The site on nucleoid-associated protein DD979_10360 poses a mixed chemical problem: acidic side chains lie close to basic ones, beside a glycine-rich loop and a patch of methionine and leucine. The binder, an antibody Fv, has to accommodate charge, bare backbone and hydrophobic surface at once.

Target: MKGGLGNMMKQAQKMQQEMQKVQEDIARMEVTGESGGGLVKVVMNGQHELRRVEIDDSLMGDDKDMLEDLVAAAVNDAAHRVDKESKERMAGVTAGLNLPGGLKMPF

Starting Fv: VH: EVQLVQSGAEVKKPGESLKISCKGSGYTFLDYDIGWVRQMPGKGLEWMGIIVPYSSVIRYSPSFQGQVTISADKSITTAYLQWSSLKASDTAMYYCARISVRADDSDQYWGQGTLVTVSS VL: DIVMTQTPLSSPVTLGQPASISCRSSQSLQNSDGNIYLSWLQQRPGQPPRLLIYKASNRFSGVPDRFSGSGAGTDFTLKISRVEAEDVGVYYCMQFFPFLATFGGGTKVEIK

This is the structural model for those sequences.
């Protein structure tokens, strides 16, 4: 009886430790968002903080509204990719946990 | 596999409204833009405009500004091209195309086309 | 707006012989990153356009190696080394400046 309960608790603690490590890695990761075929690039970290914005010289013309739309699109692309990468990394942790009898973690 | 499936051919009269569709599948819809292209019978390709589904940015070619409405419903991964009042000169084949937003992704995919015929 | 000028309008070619299509833009298509945002499309009779060449010289997946693109700045060329019956159709150059694409007028390739 002790060994069965102890194994369940040990597996739960390993899962919690791995999830904490993945969350820390997610916070530090950087993703490049783009728009306009790469003419605007932004670097965003896992905490959704912009680290850098790069704008191609060809966009420094008379169409300010286009540039504003492209910057917004690049930031939104970065945010979407951060969320997608975060979900993929978290899914990798939960996919490594197989319970006896085919049970899966509820989340 | 990436697919853009357009709605079927339409036969309309001048003054009628029309909304045609382009459904994307096999990819993440919000990662790409959708452009619309007109091809009049026997003629070349004409850019009509583009929608960025994630941010809802819509930009029209000057020749088509005010002539059509571009929209999307991201919940069903579908883009639309719409006329409030068709003219005989709107008779054409209409294509949607998936446009990459990133420099490292140059893939481009086209729908099969929607033939619109407007006659009295 | 960037104007794309294609020549010739029609290119009748003997089967197995080469074809060459020219495209000229009204301004440089080379960006500060060094990439050239010029594409070539093929439209076979009764079919939608499809991508052949991207970034001036790169073949898209599944495109035969008899198709090649070249050029820089404002002058671009599509070559078909040996025209086959399936190559009949209209070829377009295309540039995409964000939100706005422009096309060349098209070149009809046909077997004579």
């Amino acid at each position: 009886m002790k060994g069965g309960l102890g194994n369940m608790m040990k597996q739960a603690q390993k899962m919690q430790q791995e999830m904490q490590k993945v969350q820390e890695d997610i916070a530090r990761m950087e993703v490049t968002g783009e728009s306009g075929g790469g003419l605007v690039k932004v670097v965003m970290n896992g905490q959704h903080e912009l680290r850098r914005v790069e704008i191609d010289d060809s966009l420094m013309g008379d169409d300010k509204d286009m540039l504003e739309d492209l910057v917004a699109a690049a930031v939104n692309d970065a945010a979407h990719r951060v969320d997608k990468e975060s979900k993929e990394r978290m899914a990798g942790v939960t996919a490594g946990l197989n319970l006896p009898g085919g049970l899966k973690m509820p989340f | 596999e990436v697919q853009l499936v357009q709605s079927g051919a339409e036969v309309k009269k001048p003054g009628e409204s029309l909304k045609i569709s382009c459904k994307g599948s096999g990819y993440t819809f919000l990662d790409y833009d959708i452009g619309w292209v007109r091809q009049m019978p026997g003629k070349g390709l004409e850019w009509m405009g583009i929608i960025v589904p994630y941010s809802s940015v819509i930009r029209y070619s000057p020749s088509f500004q005010g002539q059509v409405t571009i929209s999307a419903d991201k919940s069903i991964t579908t883009a639309y091209l719409q006329w409030s009042s068709l003219k005989a000169s709107d008779t054409a084949m209409y294509y949607c195309a998936r446009i990459s937003v990133r420099a490292d992704d140059s893939d481009q995919y086209w729908g099969q086309g929607t033939l619109v015929t407007v006659s009295s | 707006d960037i104007v794309m000028t294609q020549t010739p309008l029609s290119s009748p070619v003997t089967l197995g012989q080469p074809a060459s299509i020219s495209c000229r833009s009204s301004q440089s298509l080379q960006n500060s990153d060094g990439n050239i945002y010029l594409s070539w499309l093929q439209q076979r009779p009764g079919q939608p356009p499809r991508l052949l060449i991207y970034k001036a010289s790169n073949r898209f997946s599944g495109v035969p190696d008899r198709f090649s693109g070249s050029g820089a700045g404002t002058d671009f060329t599509l070559k078909i080394s040996r025209v086959e019956a399936e190559d009949v159709g209209v070829y377009y150059c295309m540039q995409f400046f964000p939100f706005l694409a422009t096309f060349g007028g098209g070149t009809k390739v046909e077997i004579k």

Binder residues carry H: or L: for the heavy or light chain, each numbered sequentially, and unprefixed residues are the target's. Every structure and binding effect here is computed, not measured. Each variant is built on the best design so far, the working design, and compared with it.

The H:A103V variant gives a large loss in predicted affinity. In CDR-H3, the backbone of H:A103 hydrogen-bonds to E34. A branched valine may crowd the loop or distort that backbone, but the variant cannot be placed reliably on the target, so this is conjecture.

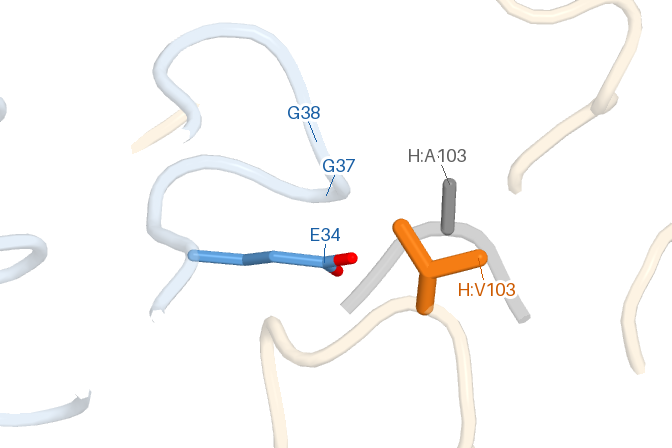
H:A103V is shown with the old side chain gray, the new one orange, and target residues E34, G37 and G38 blue. Each close-up shows one of several predicted models, with close polar atoms joined by dashes; some don't hold up in repeat predictions, and the text doesn't count them.

In silico, affinity declines sharply with L:F97L and L:F99V together. In CDR-L3, L:F97 lies against S58, L59 and M66, and L:F99 against M66, D69 and L70. Smaller side chains probably cover this largely hydrophobic patch poorly, though the new geometry is uncertain and neither replacement can be blamed alone.

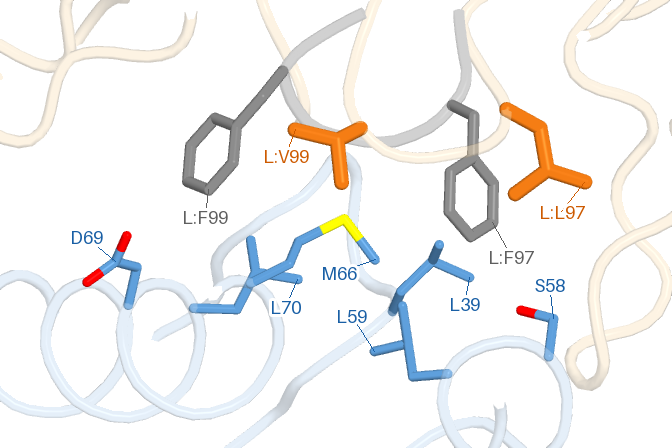
L:F97L and L:F99V are laid onto the earlier design's pose, beside S58, L59, M66, D69 and L70.

Should H:R102K and L:F99I be adopted, the target is expected to be held far more weakly. H:R102 forms salt bridges with E34 and D77 and hydrogen-bonds to the T32 backbone. Lysine keeps the charge without arginine's broad array of donors, while isoleucine removes the ring over M66 and L70. Either could matter, and no dependable binding mode emerges.

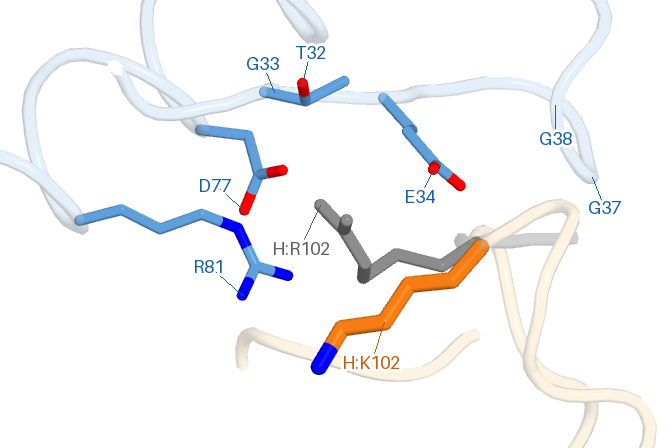
H:R102K is shown with T32, E34, D77 and R81.

Benchmarked against the working design, H:V101R ranks higher for predicted binding. This CDR-H3 position keeps its main-chain hydrogen bonds to the G37 and G38 backbone, and the arginine adds a salt bridge to D77, which apparently outweighs its approach to the positive R81. H:L30 also gains contact with H80. The replacement is carried forward.

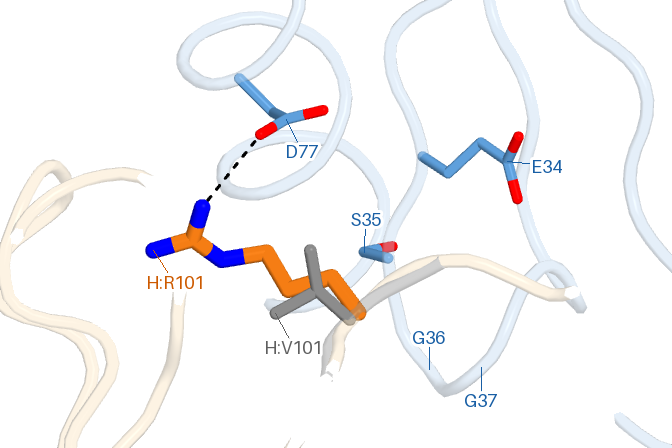
H:V101R is shown with E34, S35, G37 and D77.

Pairing H:L30Q with H:R102Y brings a large loss in predicted affinity. Glutamine replaces the CDR-H1 leucine resting on H80, and a neutral tyrosine cannot reproduce the salt bridges to E34 and D77. The missing charge is a plausible cause, but the replacements are not separated and the modelled complex is unreliable.

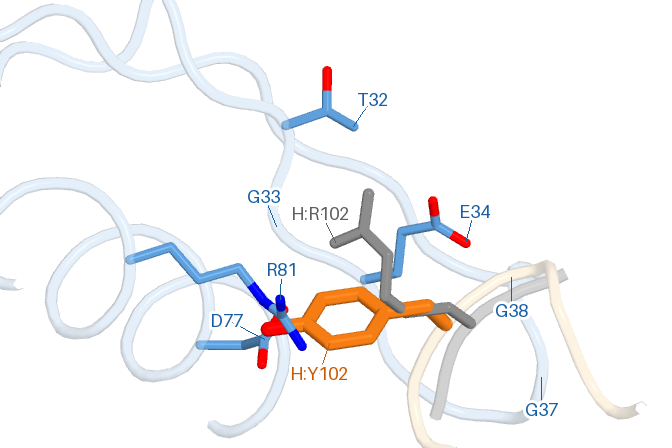
H:R102Y is laid onto the earlier design's pose, beside T32, E34, D77 and R81.

Computed affinity declines with H:R101S. Serine preserves the backbone bonds to G37 and G38 and touches S35, but the contact and salt bridge with D77 are gone. This suggests that the arginine's advantage lies in its long, charged side chain, and it stays.

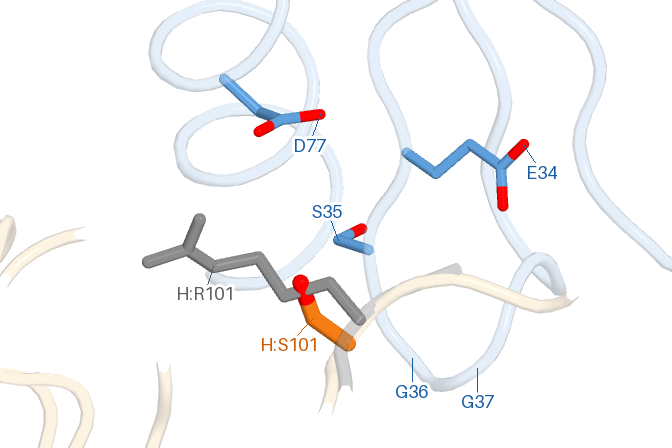
H:R101S is shown with S35, G37 and D77.

With H:Y54E and H:S55T in CDR-H2, the target is predicted to be held about equally tightly. Glutamate gives up the tyrosine's contact with H80 but stays against N76, hydrogen-bonding to it through the backbone. Threonine keeps the serine's contact with N76 and adds A72 and A73. Gains and losses may cancel, and neither replacement is kept.

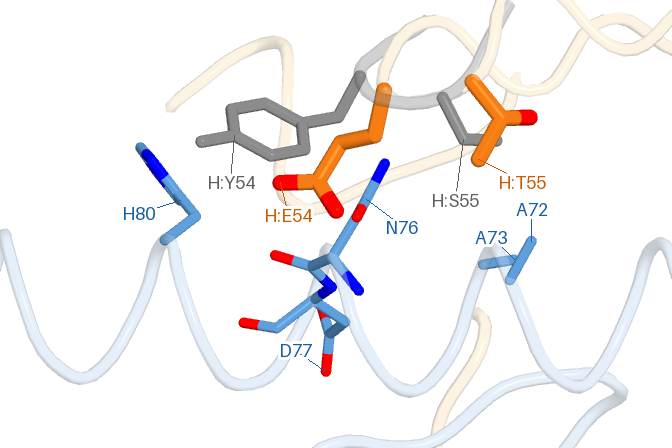
H:Y54E and H:S55T are shown with A72, A73, N76 and H80.

Set against the working design, H:T28D ranks higher for modelled binding. The CDR-H1 threonine hydrogen-bonds to K84, whereas aspartate makes a salt bridge there and also touches and hydrogen-bonds to H80. H:D31 loses its own bond to H80, but a carboxylate seems well suited to this basic stretch of helix. H:D28 joins the working design.

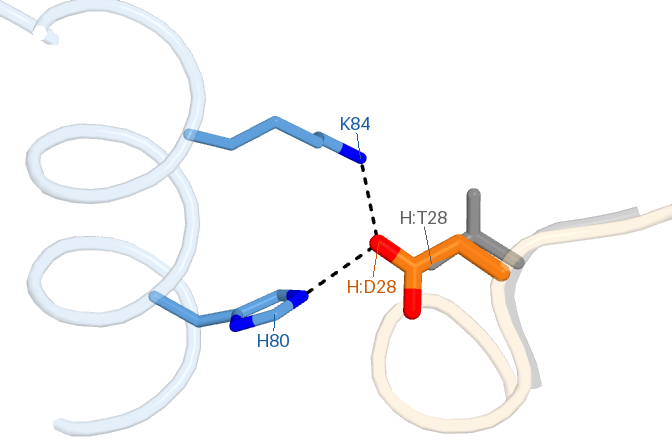
H:T28D is shown with H80 and K84.

Combining H:V52I with H:Y54G yields a gain in predicted affinity. Isoleucine sits on A73 as valine does, glycine only grazes N76 where tyrosine lies against it, and H:R101 picks up contact with E34. These contacts do not clearly explain the gain, although a snugger fit at A73 or a more flexible CDR-H2 could contribute. Both replacements go forward.

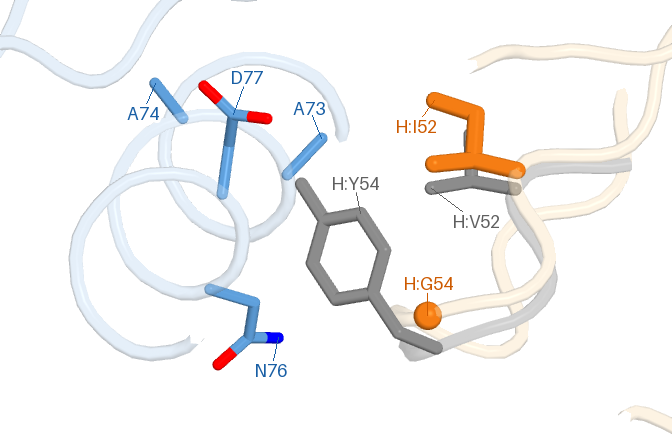
H:V52I and H:Y54G are shown with A73, A74, N76 and D77.

In silico, the variant carrying H:G54Y and H:R101S declines in affinity. The restored tyrosine lies against N76 and H80. Serine keeps the bonds to the glycine loop and adds one to the E34 backbone, but forfeits the D77 salt bridge. That fits the result for H:R101S alone, although the tyrosine's share is unresolved.

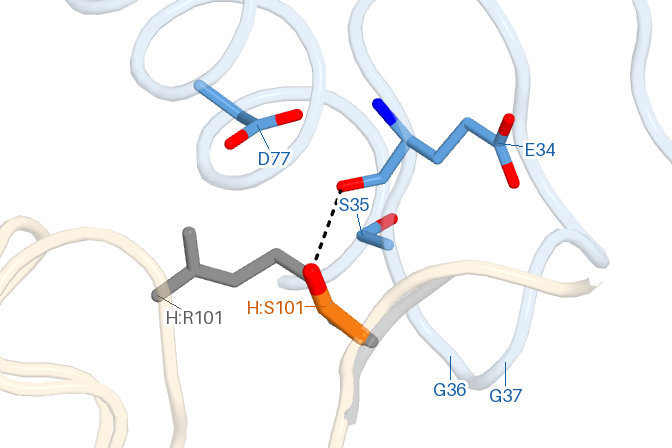
H:R101S is shown with E34, S35, G37 and D77.

Should L:N31H be adopted, the predicted grip on the target stays about the same. The CDR-L1 asparagine only brushes L39 and D56, while histidine rests more fully on L39. That extra contact appears to be worth little, and the asparagine remains.

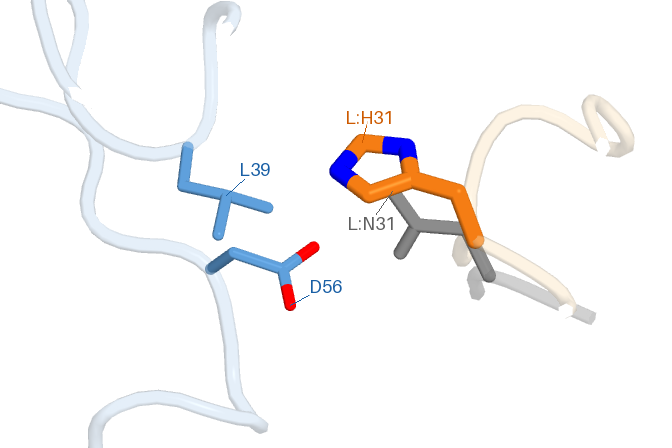
L:N31H is shown with L39 and D56.

Compared with the working design, H:R59K with H:S100G ranks about equally for predicted binding. In CDR-H2, H:R59 pairs with D63 and D69 and leans on M66, whereas lysine retains just the D69 salt bridge. Neither H:S100 nor its glycine replacement contacts the target steadily, but H:R101 no longer sits close to R81. Either the D69 pairing suffices or reduced repulsion may offset the losses. The working design is unchanged.

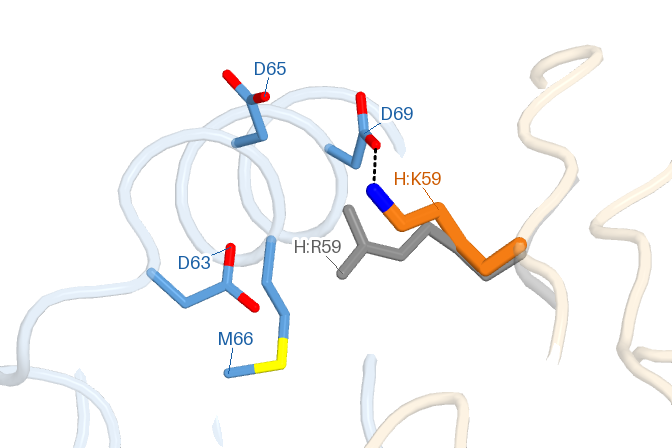
H:R59K is shown with D63, M66 and D69.

The variant with H:S55L and H:R101T shows a large loss in predicted affinity. Leucine trades the serine's hydrogen bond to N76 for contact with A72 and A73. Threonine holds the glycine loop but loses the arginine's contacts with E34, S35 and D77, salt bridge included. Both polar losses may contribute, and a contact gained between L:F97 and S58 does not compensate.

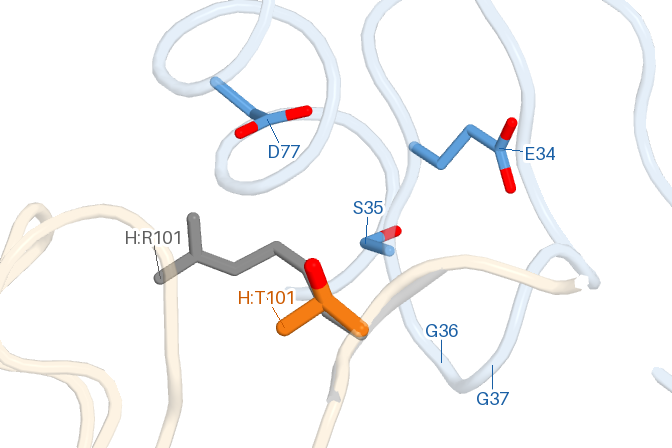
H:R101T is shown with E34, S35, G37 and D77.

Computed affinity falls steeply with H:R102F alone. The ring still lies against E34 and R81, but the salt bridges to E34 and D77 and the bond to the T32 backbone disappear. Some like-charge encounters ease and L:F97 gains contact with L59, yet neither rescues the variant. Polar interactions, more than bulk, appear to be what this position supplies.

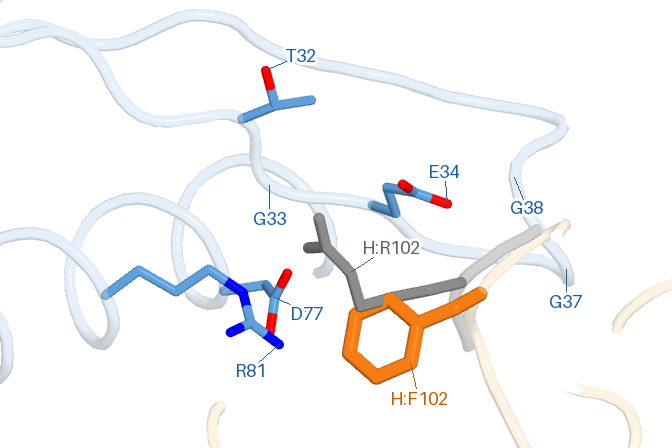
H:R102F is shown with T32, E34, D77 and R81.

With H:L30E, the target is expected to be held about as tightly as before. Glutamate rests on H80 as leucine does, and L:Y37 gains a hydrogen bond to the target's G37 backbone. This CDR-H1 position seems to accept either side chain, and leucine is retained.

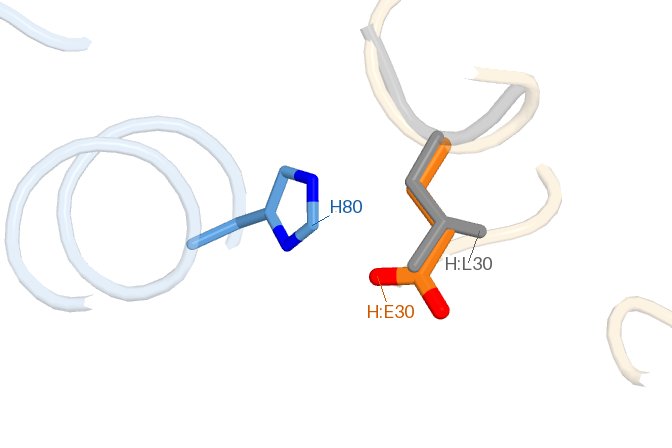
H:L30E is shown with H80.

The best design overall carries H:T28D, H:V52I, H:Y54G and H:V101R. It ranks far above the start for predicted binding, and its interface is modelled with confidence.

Final Fv: VH: EVQLVQSGAEVKKPGESLKISCKGSGYDFLDYDIGWVRQMPGKGLEWMGIIIPGSSVIRYSPSFQGQVTISADKSITTAYLQWSSLKASDTAMYYCARISRRADDSDQYWGQGTLVTVSS VL: DIVMTQTPLSSPVTLGQPASISCRSSQSLQNSDGNIYLSWLQQRPGQPPRLLIYKASNRFSGVPDRFSGSGAGTDFTLKISRVEAEDVGVYYCMQFFPFLATFGGGTKVEIK

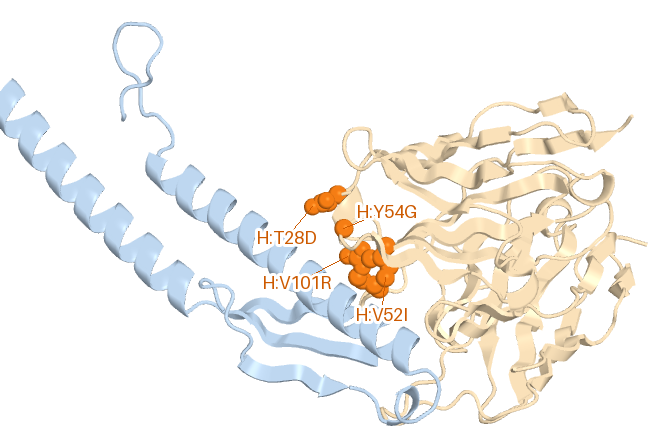
The final complex is shown with the target pale blue, the binder pale orange, and side chains that differ from the start as orange spheres.

The predictions favor a CDR-H3 that meets the target's acids with arginines: H:R101 pairing with D77 while its backbone holds G37 and G38, and H:R102 engaging E34, D77 and the T32 backbone. Opposite H80 and K84 the preferred charge reverses, with aspartate at H:28. In CDR-H2, H:I52 and H:G54 are favored as a pair, while L:F97 and L:F99 are best left aromatic over the patch around M66, although that evidence comes only from combined replacements.

There is some latitude at H:30 and L:31, and perhaps for lysine at H:59. The changes to avoid are valine in place of the small H:A103, a short neutral side chain at H:101, and an aromatic ring at H:102, which offers bulk where the target appears to want charge and hydrogen bonds.